Designing a nanobody against hemerythrin

The target is hemerythrin: MIQQNFKPLKKKKMDKDLIVWSEGYSVHIPEIDEQHKKLISLINRLYNAYLNKKHQSEISQIIKEIKEYAFYHFSTEEKLFEKHNYAEKKEHIEIHNGFIDEINQLVKTHESSSLVLTMKTMTFLQRWLTNHILKEDKKYVGKI

The starting nanobody, numbered sequentially along its chain: EVQLVESGGGLVQAGGSLRLSCVASGITFDLFSMAWYRQPPGNERDWVATISDDSTTYADSVKGRFTVSRDNAKNTLYLQMNSLEPEDTATYYCWDRLNSIWGQGTLVTVSS

Predicted complex (target, then binder):
């Protein structure tokens, strides 16, 4: 019997949201909006792991989940671009491929134990996702 | 580790056809999400086509002329290029999107 004195509900460590969903992010496609929310939640989870100095193996796993889910999400959008002959599909796919390349470098470097997760990395992820949704994804509203 | 080797490039006259191959090796290779890029002389790499799961997507400049296919039993990705134009002259690369692995490239030269 271990945990006694009843961990009071003292300060629920409020998970800190690096990115907060708002309806301004919506592209009015429920499947895409849910995928955007999931990406946001994964980035927020990485941010909290960073703030709480979680073990490198846990951080690596979250980064891999972000990579895999981003790839899944991009594939969903790219299928819609082809189905609807979206005029800006080339530019959009190249932006996706650029992010995939960046996140792959992050995974590779972190697995070699040569990368310490930094606030610069968290800011990159924050800015990339929010700008991508609010600028690039908004361009396809009403067109796919 | 996955390694990608392209082949099938060469010199072809305008209007001709070539089929490029990209052979993958590795113990857990899956051609699930792959792309073709090309780099014209003196220019940056330019996206050509993506194959992902059960769908393909093409740059507008090659749509209708180029076809991506794969043979998972042979761990091979193909690019069938028809109605070639001099503007298609480039080094062609395959890219494993999931693992961010590039091949070494194969040169295609289209003469008029």

All structures and binding effects described here are computed, not measured.

Q: What does D53L+N99H do to the starting nanobody?

A: It is predicted to bind worse, so the start remains the current lead. Binder D53 in CDR2 has no steady target contact, and N99 in CDR3 only grazes target K67 and N104. The new design cannot be placed reliably on the target, and these sparse contacts do not explain why.

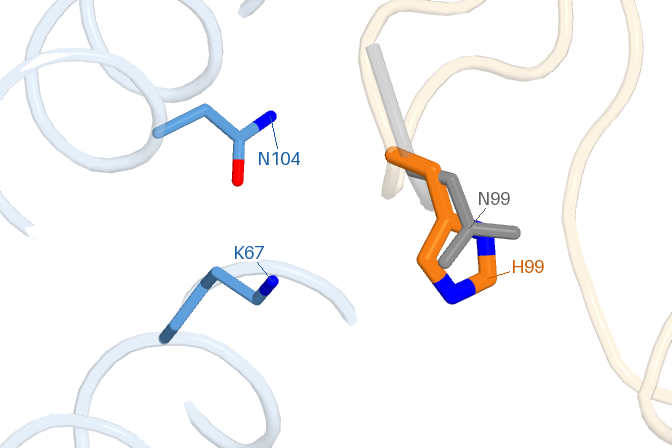
N99H near target K67 and N104, with the old side chain gray, the new one orange and target residues blue. In every panel, a dashed line is a polar contact in that particular model; the text counts only contacts that most of the models share.

Q: How does Y58W+N99L+S100N fare?

A: Predicted affinity decreases. In the current lead, binder Y58 hydrogen-bonds to target K89 through backbone, while binder S100 hydrogen-bonds to target D101 and rests against N104. Larger side chains might disturb these contacts, but the modelled complex is too uncertain to tell.

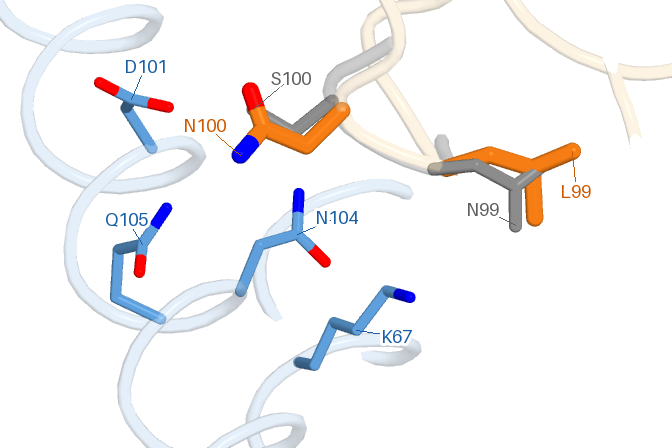
S100N+N99L overlaid on the earlier design's pose, with target K67, D101, N104 and Q105.

Q: What happens with S52Y+S55G in CDR2?

A: This design is predicted to bind far better and becomes the current lead. Binder S52 hydrogen-bonds only to target S75, whereas Y52 lies along S75, E78 and K79 and hydrogen-bonds to E78. Tyrosine seems to suit this helix, offering a broad ring for packing and a hydroxyl for the carboxylate. Binder G55 gives up serine's contact with target K79, and binder F32 leaves target F71. Glycine may make room for the ring, though the two contributions cannot be separated.

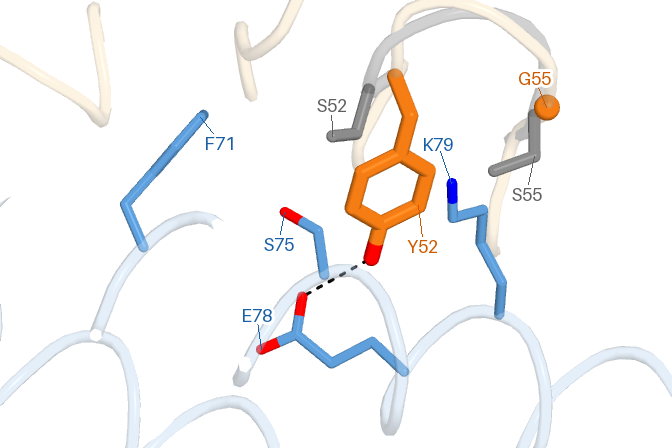
S52Y+S55G with target F71, S75, E78 and K79.

Q: What is the effect of D30M+S33G+Y52F?

A: It is predicted to be strongly deleterious. Binder F52 still covers target S75, E78 and K79, but has no hydroxyl to bond with E78. Binder G33 only brushes target F71, where serine packs, and position 30 makes no steady contact either way. Binder F32 returns to F71, apparently without making up for these losses.

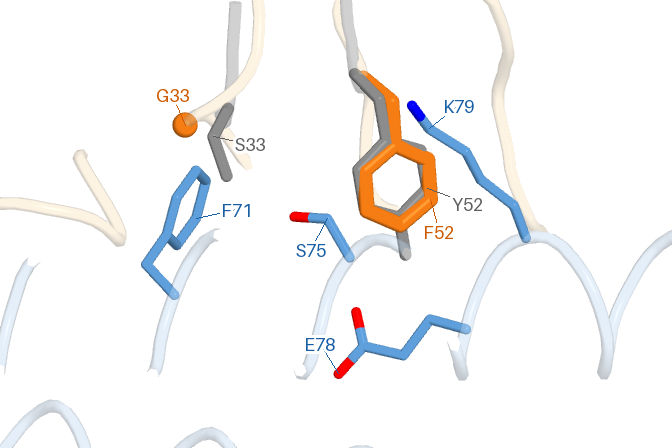
Y52F+S33G with target F71, S75, E78 and K79.

Q: How about F29D+Y52I?

A: Predicted affinity decreases sharply. Binder F29 has no steady target contact to lose, but isoleucine at 52 removes both the ring and the hydroxyl that engage target E78. That is a plausible cause, although no reliable binding arrangement emerges to check it against.

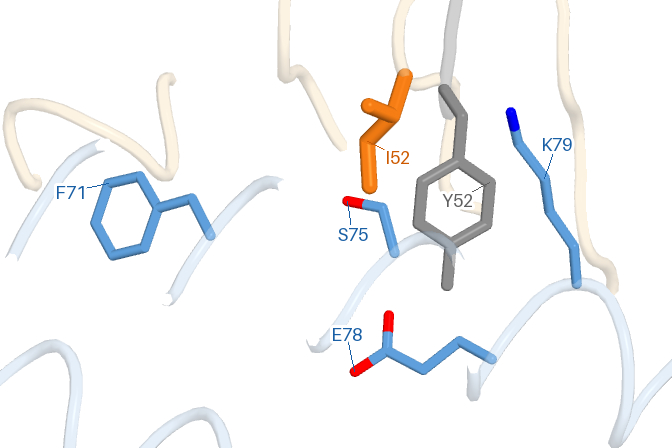
Y52I with target F71, S75, E78 and K79.

Q: What does F29D+Y52I+L98M give?

A: This too is predicted to bind far worse than the current lead. Binder L98 sits against target K67 and F71, with backbone hydrogen bonds to K67 and N104. Flexible methionine does not rescue the other two changes, and its own placement is uncertain.

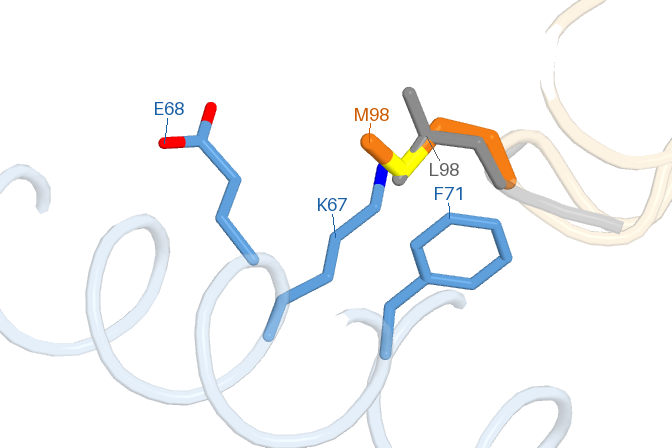
L98M with target K67, E68 and F71.

Q: What comes of Y58K+L98T?

A: The pair is predicted to stabilize the complex and is carried forward. Binder K58 keeps the backbone hydrogen bond to target K89 and adds one to E82, an acidic neighbour that may also suit its positive charge. Binder T98 loses leucine's packing but retains the backbone bonds to target K67 and N104, and binder R97 gains its own to N104. The added bonds may outweigh the lost packing.

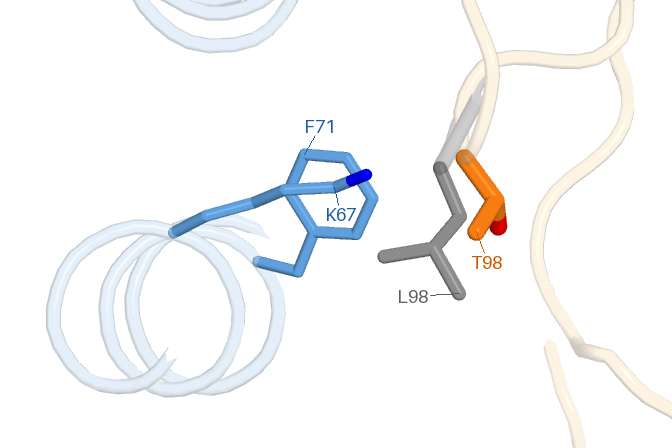
L98T with target K67 and F71.

Q: How does Y52F+K58Y+T98F compare?

A: It is predicted to destabilize the complex greatly. Binder F98 packs against target K67, E68 and F71, and binder R97 also reaches F71. However, hydrogen bonds disappear between binder 52 and target E78, binder 58 and target E82, and binder R97 and target N104. Binder T57 also leaves E78. Extra packing seems a poor trade for these polar contacts.

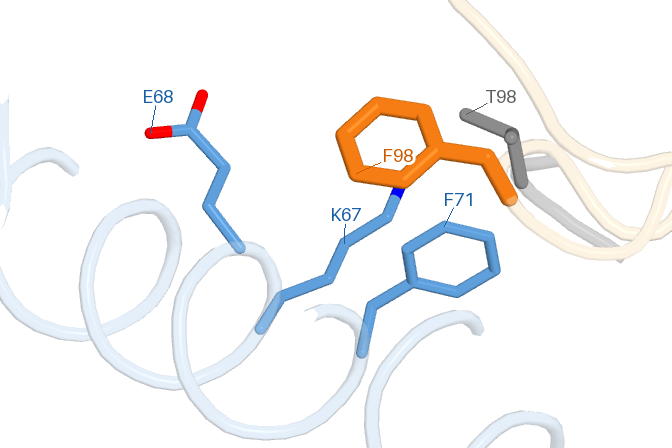
T98F with target K67, E68 and F71.

Q: What about D30E+S100I?

A: Predicted affinity falls steeply. Binder position 30 still has no steady contact. Binder S100 hydrogen-bonds to target D101 and N104, whereas isoleucine can only pack, against N104 and the target's own I100. Binder R97 and T98 also lose their backbone bonds to N104, suggesting that the branched side chain unsettles the loop.

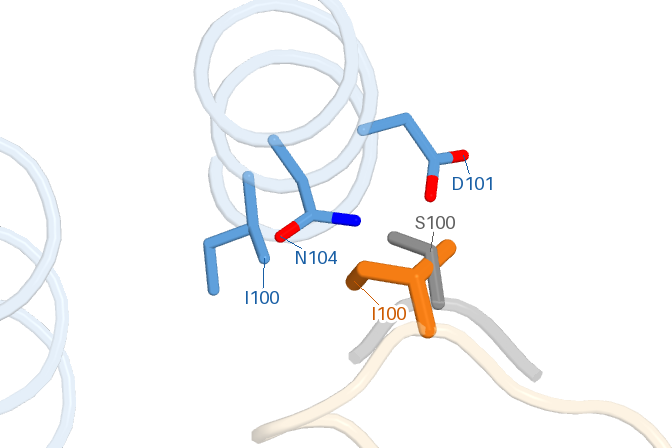
Binder S100I with target I100, D101 and N104.

Q: What does Y52L+N99L+S100D do?

A: The design is predicted to bind far worse. With no dependable structure for the complex, the reasons are tentative. Leucine at binder 52 cannot make tyrosine's bond to target E78, and aspartate at binder 100 would bring a negative charge near target D101. Binder N99 has little contact to lose.

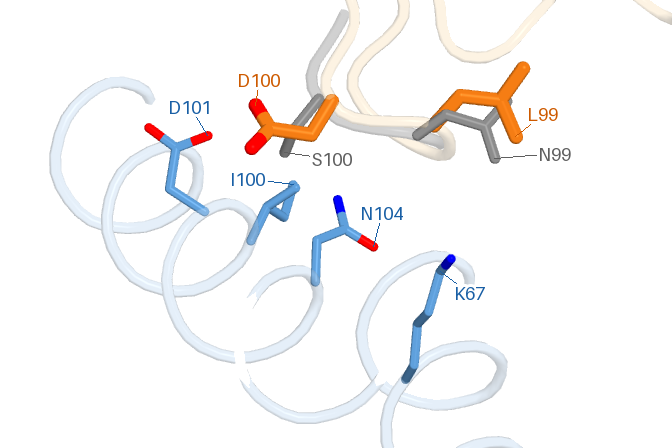
S100D+N99L overlaid on the earlier design's pose, with target K67, I100, D101 and N104.

Q: How does D53I+S100N turn out?

A: These changes are predicted to be strongly deleterious. Binder N100 keeps the hydrogen bond to target D101 and still touches N104, but no longer bonds to it. Serine's shorter side chain may be better placed to serve both. Binder position 53 has no steady contact before or after, though an indirect effect of isoleucine remains possible.

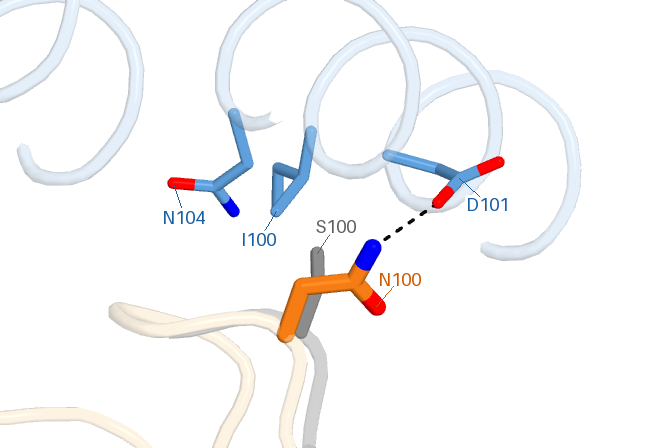
S100N with target I100, D101 and N104.

Q: What happens with Y52I+K58Y+T98L?

A: A large decrease in affinity is predicted. The design undoes the beneficial pair at binder 58 and 98 and removes the tyrosine that bonds to target E78. Both may matter, but the new contacts cannot be modelled with confidence.

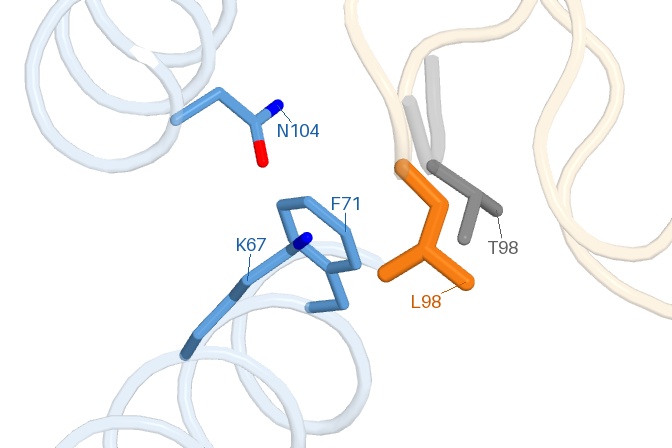
T98L with target K67, F71 and N104.

Q: What is the result of T98F+S100W?

A: It is predicted to be roughly neutral, and the current lead stays. Binder F98 adds packing against target K67, E68 and F71. Binder W100 exchanges serine's hydrogen bonds for packing against target N97, I100 and D101. Elsewhere, binder S33 and R97 gain contact with target F71, while R97 loses its backbone bond to N104. Here the broad aromatic surfaces may just compensate for the missing bonds.

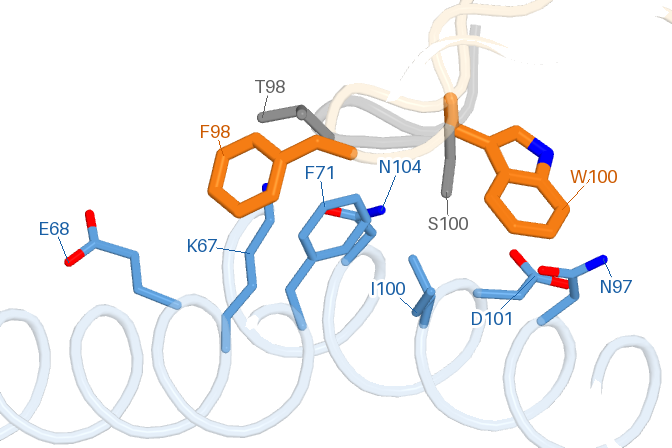
T98F+S100W with target K67, E68, F71, N97, I100, D101 and N104.

Q: How does F29D+F32Y+T98S fare?

A: Predicted affinity increases, making this the current lead. Binder S98 keeps the backbone bonds to target K67 and N104, so threonine's methyl group appears dispensable. Binder positions 29 and 32 in CDR1 have no steady target contact before or after. The contacts do not explain the gain.

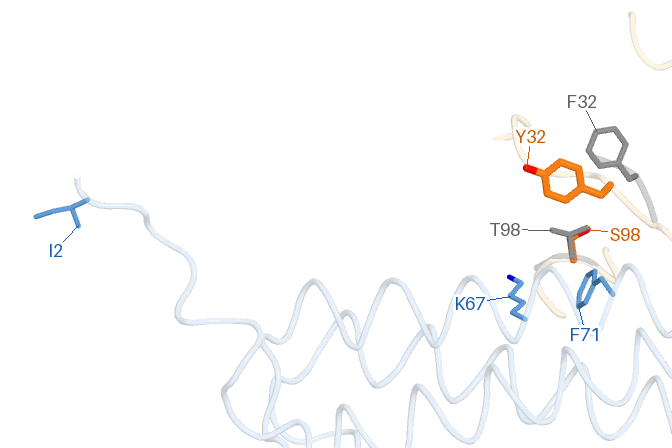
T98S+F32Y with target I2, K67 and F71.

Q: What does Y52F+T56D do?

A: It is predicted to bind worse and is not kept. Binder position 56 only skims target E82 as either residue. Binder F52 preserves the ring's packing but again lacks the bond to target E78, a likely contributor. Binder T57 also trades packing against E78 for a hydrogen bond to E82, and binder Y37 loses its bond to target E94.

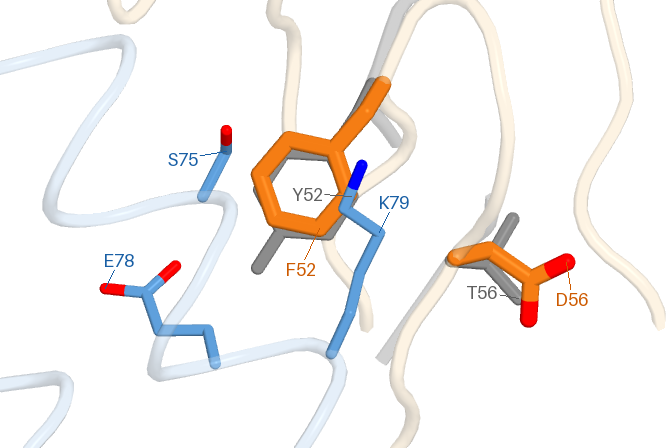
Y52F+T56D with target S75, E78 and K79.

The best design overall carries F29D+F32Y+S52Y+S55G+Y58K+L98S and is predicted to bind far better than the start: EVQLVESGGGLVQAGGSLRLSCVASGITDDLYSMAWYRQPPGNERDWVATIYDDGTTKADSVKGRFTVSRDNAKNTLYLQMNSLEPEDTATYYCWDRSNSIWGQGTLVTVSS

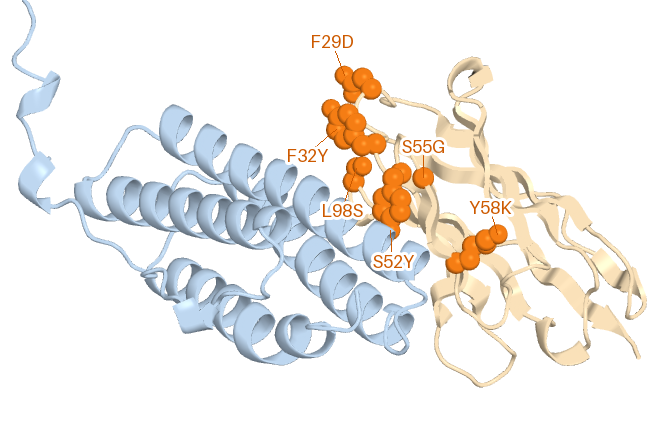
The final complex, with hemerythrin pale blue, the nanobody pale orange and side chains that differ from the start as orange spheres.

Against this charged, helical surface, the predictions favor packing combined with well-placed hydrogen bonds. In the final model, binder Y37 bonds to target E94 and N97, binder W47 rests on target K90 and I93, and binder W95 on target N97. Binder D46, D54, D60 and R97 form salt bridges with target K90, K79, K89 and E78, respectively. None of these binder positions is varied, so their preferences are untested.

At binder 52, the predictions favor tyrosine, with its ring along the helix and its hydroxyl on target E78, accompanied by glycine at 55. They also favor lysine at binder 58 together with a small polar residue at 98, both sites of backbone hydrogen bonds, and serine at 100 to bridge target D101 and N104. They argue against phenylalanine, isoleucine or leucine at binder 52, and isoleucine, asparagine or aspartate at 100, where tryptophan only breaks even alongside F98. Every design combines changes, so each of these preferences is an inference from the overall pattern.